Mutations in an antibody Fv modelled against RalGPS1-like

The target was the Ras-specific guanine nucleotide-releasing factor RalGPS1-like from Boreoeutheria, possibly a single domain of it.

Target sequence: MEGPLRRKTLLKEGRKPALASWSRYWVILSGSTLLYYGAKSLRGTDRKHYKSTPGKKVSIVGWMVQLPDDPEHPDIFQLNNPEKGNVYKFQTGSRFHAILWHKHLDDACKSNRPQ

Starting Fv, with the heavy chain (HC) and light chain (LC) each numbered sequentially: VH: QVQLVQSGGEVKKPGASVKVSCKASGYTPSFDHISWVRQAPGQGLEWMGWINLKSGKTNYEQKFQGRVTMTTDTSTGTAYMELRSLTSDDTAVYYCAREGGLYYSFLFGGGKIVWGQGTTVTVSS VL: DIQLTQSPDSLAVSLGERATINCKSSQSLYDKDFSKNDLAWYQQKPGQPPKLLIYWASNRASGVPDRFSGSGSGTDFTLTISSLQAEDVAVYYCQQFMNNTPTFGGGTKVDIK

Backbone model:
């Protein structure tokens, strides 16, 4: 699964960061790994507006994903690393995409879990 | 379940120091914080600062900067608060609370905060 | 520093009646990152540590009875006990937790009339 997302760090080690802003990424979920491709321009959501080499690669095994109950922002999902207490807010542009990302991320977060 | 057990009450003279312990039992996340809050007799609650149990990073209220030292022993899960140069104004009950990731607890933990039982410190001449 | 002013200082209410406690902040407690107000309410009984009742102005903490409710936004906040019970006799504190420097209100003592 892949597509354009905006990301903001809500919590770092359980606390609010001193500075937080929205950043634009093309994000690819490959197995249980997220690949982040930074934006090349201020706007534009086609793949060409993003870098060709990933700037960040992270495993999300054991993370959690939630759809927050916020009627003012129905297109948001939250990704939580419970080990570090890091929480990220993602803006997808629609409720449909938020639900779709949530489903795929939830499956990926649970991959390789002990039975 | 996390429980916080504090050291026993103490009587001190002015100019002395006091060190209160707070032992966390049960499993805690690696980013967990312990806050210290005191309450003078007949008065309200006063936040003193917090410490990250794993990293030992601290944040002190400005009033206590230079007089307070908060430390941790990660092998026992124990936090310590030392207050120096005591005066009669420091007579209070001192509480520890698991507040590490307060926003995190509100998002995912349903707002649970665990408090220690309190440690009475009496400073008298 | 954010100052919190509680009113009244003390309140006597008959069993089963409504108790209302107010907290006023010297500046807005609205947190844009969470779309919430960074205000909490605590209950403290004699000889006991405080107990969290309400967070983000209106969210009941786990295990808190439905008779406790919080409301308000910005600078003006209210704790309501809809039907006072004997076990609700305590001192109630509001707390702001904006950023990393929480402060508490002066407290409101609630007694049975």
């Amino acid at each position: 699964m892949e597509g354009p997302l905006r990301r903001k760090t809500l919590l770092k080690e359980g606390r609010k960061p001193a500075l937080a802003s929205w950043s634009r990424y093309w994000v690819i979920l490959s197995g249980s790994t997220l690949l982040y491709y930074g934006a090349k321009s201020l706007r534009g959501t086609d793949r060409k507006h993003y870098k060709s080499t990933p700037g960040k690669k992270v495993s999300i095994v054991g993370w959690m994903v939630q759809l927050p109950d916020d009627p003012e922002h129905p297109d948001i999902f939250q990704l939580n690393n419970p080990e570090k207490g890091n929480v990220y807010k993602f803006q997808t542009g629609s409720r449909f995409h938020a639900i779709l990302w949530h489903k795929h991320l939830d499956d990926a977060c649970k991959s390789n879990r002990p039975q | 379940q996390v429980q916080l057990v504090q050291s026993g009450g103490e009587v001190k003279k002015p100019g002395a120091s006091v060190k209160v312990s707070c032992k966390a039992s049960g499993y805690t996340p690696s980013f967990d914080h312990i806050s210290w809050v005191r309450q003078a007799p007949g008065q309200g609650l006063e936040w003193m600062g917090w410490i990250n149990l794993k990293s030992g990073k601290t944040n002190y209220e400005q009033k206590f900067q230079g007089r307070v030292t908060m430390t941790t022993d990660t092998s026992t899960g124990t936090a310590y608060m030392e207050l120096r140069s005591l005066t009669s104004d420091d007579t209070a009950v001192y509480y520890c609370a698991r507040e590490g990731g307060l926003y995190y607890s509100f998002l995912f933990g349903g707002g649970k905060i665990v408090w220690g039982q309190g440690t009475t410190v009496t400073v008298s001449s | 520093d954010i100052q919190l002013t509680q009113s009244p200082d003390s309140l006597a209410v008959s069993l089963g009646e409504r108790a209302t406690i107010n907290c006023k902040s010297s500046q807005s407690l609205y947190d844009k990152d969470f779309s919430k107000n960074d205000l909490a309410w605590y209950q403290q009984k004699p000889g006991q540590p405080p107990k969290l009742l309400i967070y983000w102005a209106s969210n009941r903490a786990s295990g808190v009875p439905d008779r406790f409710s919080g409301s308000g936004s910005g600078t003006d906040f209210t704790l309501t006990i809809s039907s006072l019970q004997a076990e609700d006799v305590a001192v109630y504190y509001c707390q702001q937790f904006m950023n990393n420097t929480p402060t508490f209100g002066g407290g409101t003592k609630v007694d049975i009339k």

All structures, and the effect of each sequence change on binding, were computed rather than measured.

Trial 1. Relative to the starting design, HC Y103G/Y104I made the predicted interaction neither stronger nor weaker. In CDR-H3, Y103 had rested against target L11 and K16, while Y104 had covered target L11, N80, G85 and V87 and hydrogen-bonded to N80. G103 made no lasting contact, and I104 reached only target L11 and G14. New light-chain contacts, including a salt bridge from LC D38 to target K16, may have offset the loss of both rings. The starting design remained the running best.

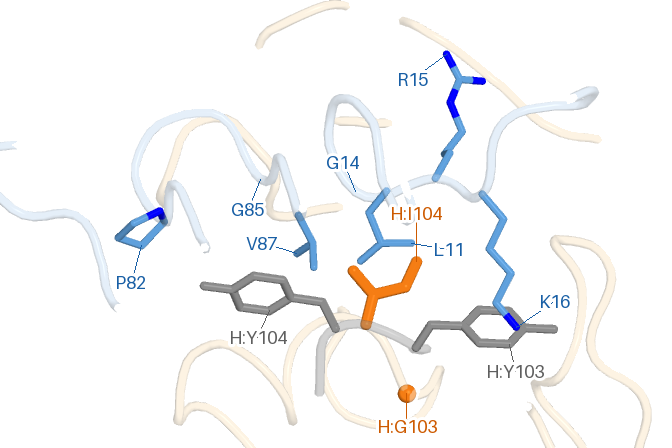
HC Y103G/Y104I near target L11, G14, K16 and V87, with old side chains in gray, new ones in orange and target residues in blue. The close-ups each come from a single predicted structure, whose polar contacts are dashed; a bond that most other predictions lack is treated as absent in the text.

Trial 2. Predicted binding under HC Y104S was preserved. The small serine only grazed target L11, G14 and G85, giving up the tyrosine's packing and its hydrogen bond to target N80. The contacts did not explain why this cost so little. The mutation was not kept.

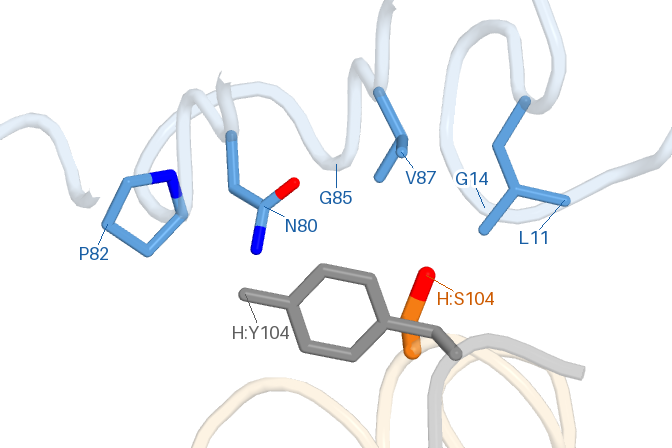
HC Y104S near target L11, G14, N80, G85 and V87.

Trial 3. On this prediction, HC W50D made binding stronger. The CDR-H2 tryptophan had lain against R15 in a target loop, and the aspartate formed a salt bridge with it instead. HC Y104 also gained a backbone hydrogen bond with target G14. Pairing the arginine's positive charge was probably worth more than covering it with a ring. This design became the running best.

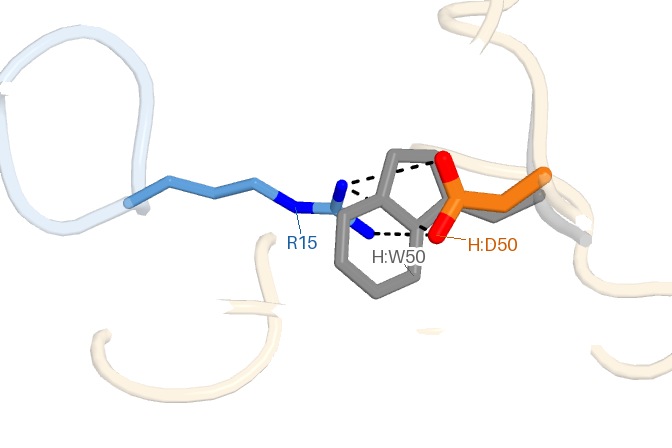
HC W50D beside target R15.

Trial 4. Variant HC N52A/Y103W showed no change in predicted affinity. N52 in CDR-H2 had only brushed target E13, so alanine had little to lose, and W103 lay against target L11 and K16 as the tyrosine had. LC D38 gained a salt bridge with target K16, while HC Y104 lost its backbone bond with target G14. Either ring seemed able to fill position 103, but neither mutation was carried forward.

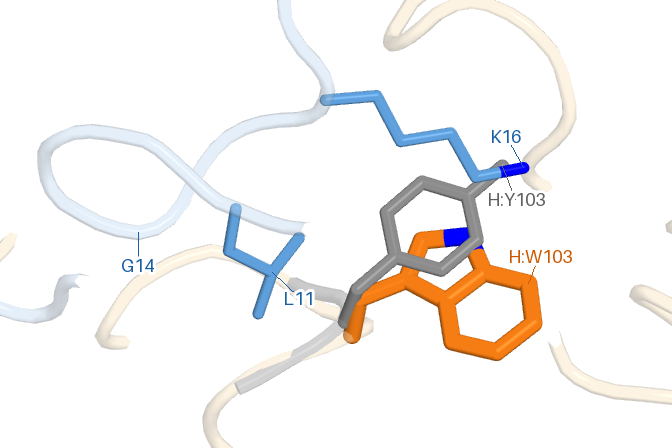
HC Y103W with target L11, G14 and K16.

Trial 5. HC N59D was expected to leave the complex about as stable as before. Both side chains at this CDR-H2 position made only marginal contact with target R15. The added charge formed no salt bridge, perhaps because it sat too far from the arginine, and N59 was retained.

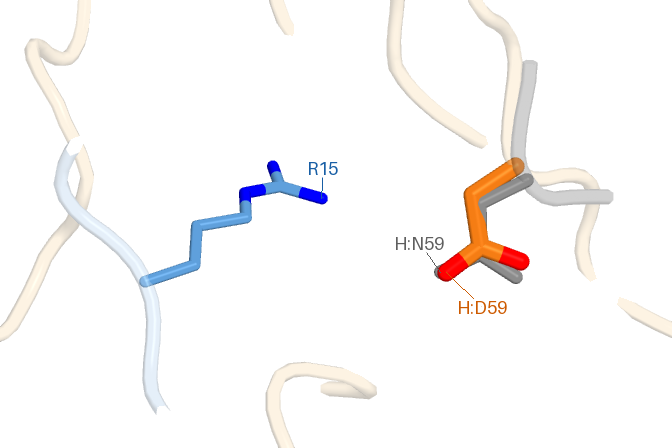
HC N59D near target R15.

Trial 6. Relative to the running best, LC D31V made the modelled interaction stronger. The CDR-L1 aspartate had formed a salt bridge with target K16, whereas valine packed against that residue. LC F97 gained contact with target R15, and LC F34 lost contact with K16. A lysine has a long hydrocarbon stem, and covering it may have been more favorable than an exposed ion pair that competes with water. The mutation joined HC W50D in the running best.

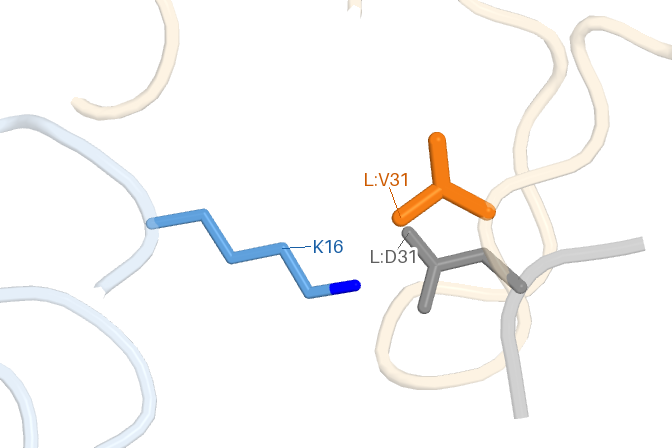
LC D31V beside target K16.

Trial 7. Predicted binding under HC F31Y was essentially unchanged. The CDR-H1 phenylalanine had sat against target E13, E83, K84 and G85. Tyrosine kept these contacts and added target G14, but its hydroxyl found no hydrogen-bond partner on the target. HC Y103 lost a backbone bond with G14, and LC F97 lost contact with target R15. F31 stayed.

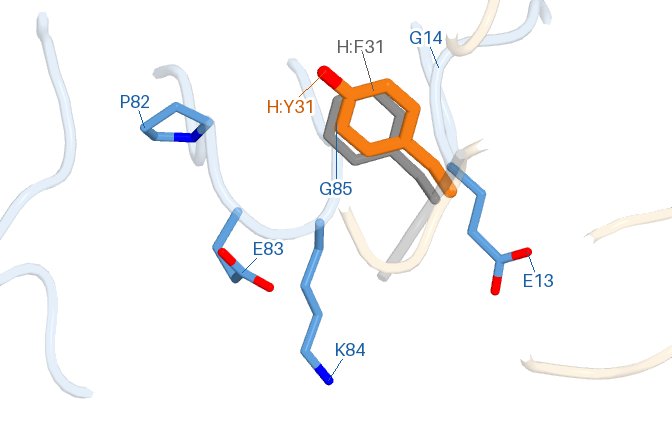
HC F31Y among target E13, G14, E83, K84 and G85.

Trial 8. On this prediction, HC E99I with LC V31I made binding far weaker. E99 in CDR-H3 had formed a salt bridge with target R15, and V31 had packed against target K16, but neither isoleucine held a contact with the target. HC Y103 also lost its backbone bond with target G14. Removing an acidic partner of R15 was a plausible cause, although the two mutations were not tested apart. Both were discarded.

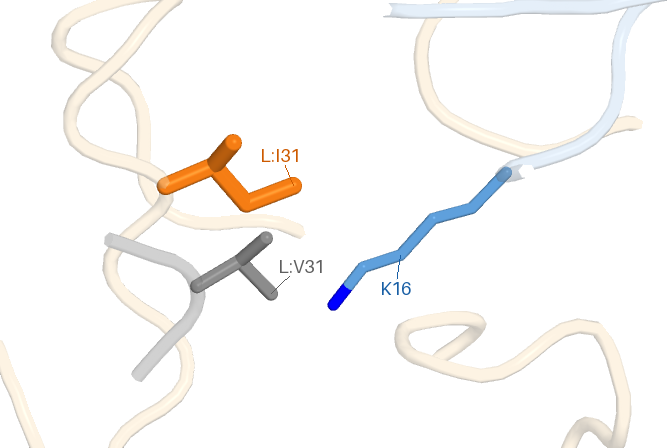
LC V31I near target K16.

Trial 9. Variant HC N52R gave neither a gain nor a loss in computed affinity. Where asparagine had scarcely reached target E13, arginine packed against it and formed a salt bridge. The cost of immobilizing and dehydrating a long, charged side chain may have cancelled the benefit. The running best was unchanged.

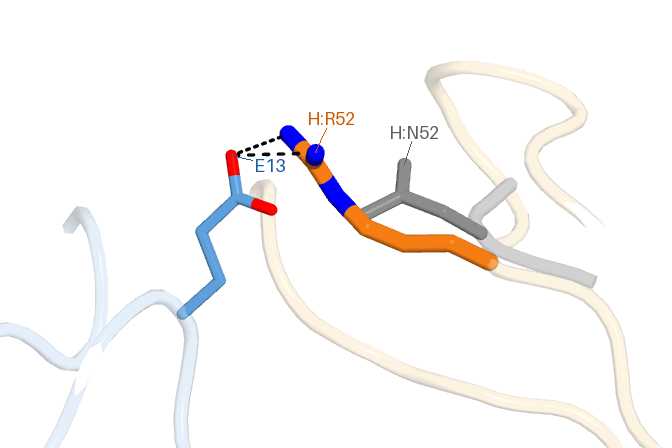
HC N52R beside target E13.

Trial 10. HC P29V was expected to leave the strength of the complex unaltered. The CDR-H1 proline had lightly touched target P82 and E83, and valine made no persistent contact. LC F97 again lost contact with target R15. Position 29 appeared peripheral, and the proline was kept.

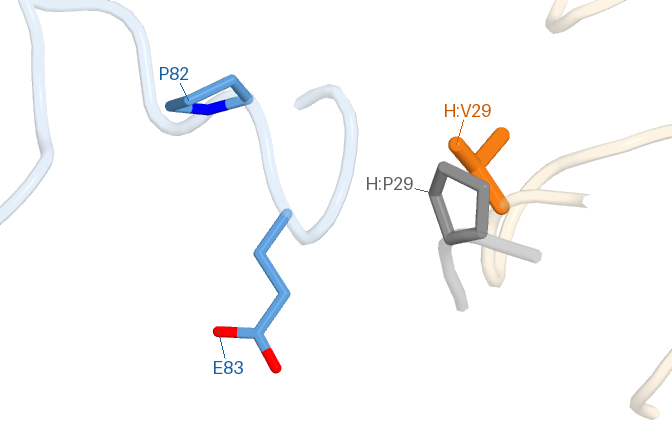
HC P29V near target P82 and E83.

Trial 11. Relative to the running best, HC Y103S made the predicted interaction weaker. Serine lost the tyrosine's packing against target L11 and K16 and its backbone bond with target G14. Neighboring HC Y104 picked up contacts with K16 but lost its hydrogen bonds to target G14 and N80. The ring at 103 may therefore have helped to position its neighbor. Glycine had been tolerated here in trial 1, but alongside HC Y104I and in an earlier design, so the need for a ring seemed to depend on context. The mutation was dropped.

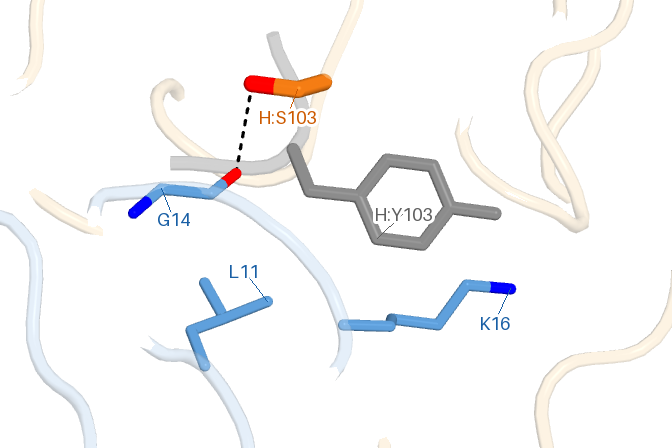
HC Y103S near target L11, G14 and K16.

Trial 12. Modelled binding under HC S30T with LC S35K was improved. In CDR-H1, T30 kept the serine's hydrogen bond to the backbone of target E83, though a second bond between the two backbones was lost. In CDR-L1, S35 had made no stable contact, whereas K35 formed salt bridges with target D70 and E72. Reaching this acidic loop was the likelier source of the gain, but neither mutation was tested alone. Both entered the running best.

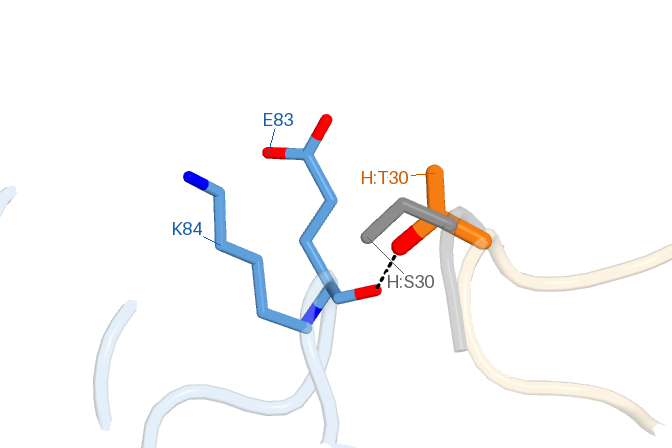
HC S30T beside target E83 and K84.

Trial 13. On this prediction, HC Y104E with LC K35S made binding much weaker. Y104 had covered target L11, G14, N80, P82, G85 and V87, with hydrogen bonds to G14 and N80, and glutamate kept none of this. S35 merely skimmed target D70, leaving both salt bridges broken. The Fv shifted on the target, and although LC D33 gained bonds to target K89, HC Y103 and LC V31 lost their packing on target K16, as did HC F108 on target V87. Since serine and isoleucine had been tolerated at 104, a charge on this largely nonpolar patch may have mattered more than the missing ring. Its effect could not be separated from that of losing the lysine, and neither mutation was kept.

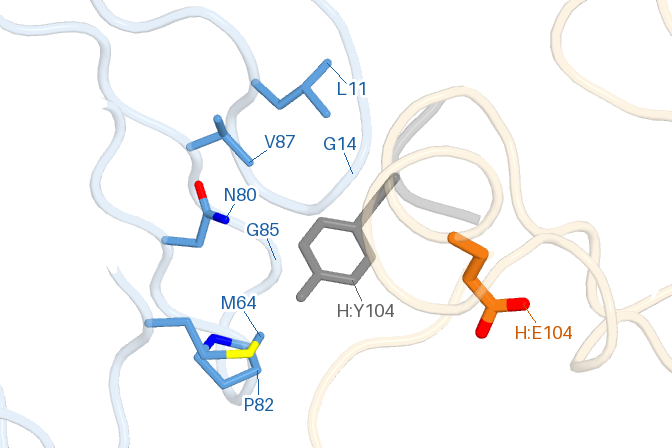
HC Y104E near target L11, G14, N80, P82, G85 and V87.

Trial 14. Variant HC F31Y, modelled on the updated running best, again showed no change in predicted affinity. Tyrosine retained the contacts with target E13, E83, K84 and G85, this time losing the one with target G14. The shared ring, rather than the hydroxyl, seemed to be what this site used, and F31 was retained.

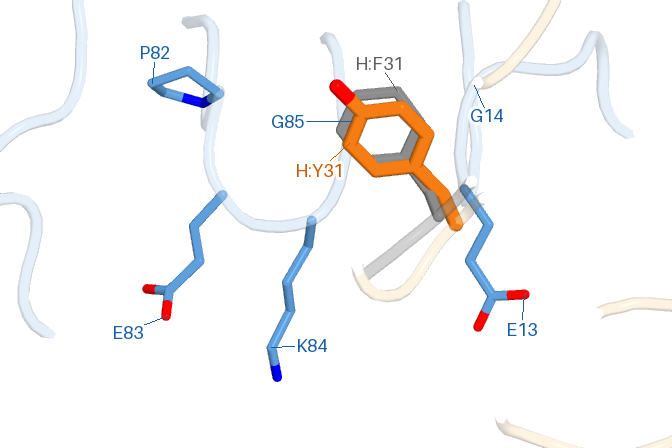
HC F31Y with target E13, G14, E83, K84 and G85.

The best design overall came from trial 12 and carried HC S30T/W50D and LC D31V/S35K. Its interface was modelled with confidence, and its predicted binding was far stronger than that of the starting design.

Final Fv: VH: QVQLVQSGGEVKKPGASVKVSCKASGYTPTFDHISWVRQAPGQGLEWMGDINLKSGKTNYEQKFQGRVTMTTDTSTGTAYMELRSLTSDDTAVYYCAREGGLYYSFLFGGGKIVWGQGTTVTVSS VL: DIQLTQSPDSLAVSLGERATINCKSSQSLYVKDFKKNDLAWYQQKPGQPPKLLIYWASNRASGVPDRFSGSGSGTDFTLTISSLQAEDVAVYYCQQFMNNTPTFGGGTKVDIK

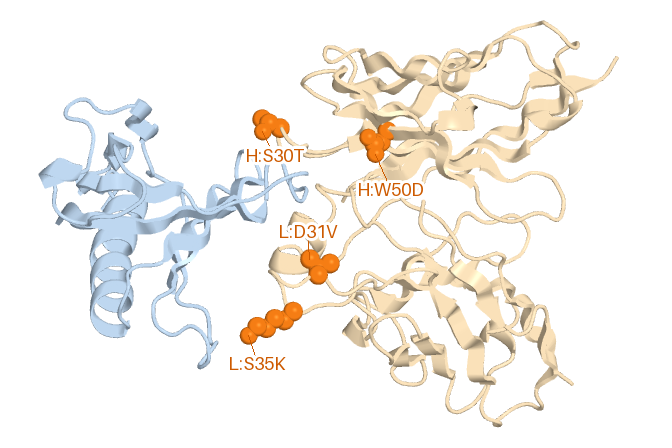
The whole final complex, with the target in pale blue, the binder in pale orange and the side chains that differ from the start as orange spheres.

The predictions favored a binder that met target R15 with acidic side chains at HC 50 and probably HC 99, and target K16 with a compact nonpolar valine at LC 31. They also favored lysine at LC 35, facing target D70 and E72, together with threonine at HC 30, bonded to the backbone of target E83. Aromatic rings suited HC 103, over target L11 and K16, and HC 31, between target E13 and residues 83 to 85. HC Y104 made broad contact around target L11 and V87, although smaller uncharged residues were tolerated there in the starting design. The salt bridge from LC D33 to target K8 was also present in the final design but was never tested by mutation.

The changes to avoid, on these predictions, were serine at HC 103, isoleucines at both HC 99 and LC 31, and glutamate at HC 104 combined with loss of LC K35. Added charge at HC 52 or HC 59 brought no predicted benefit, even when it formed a new salt bridge.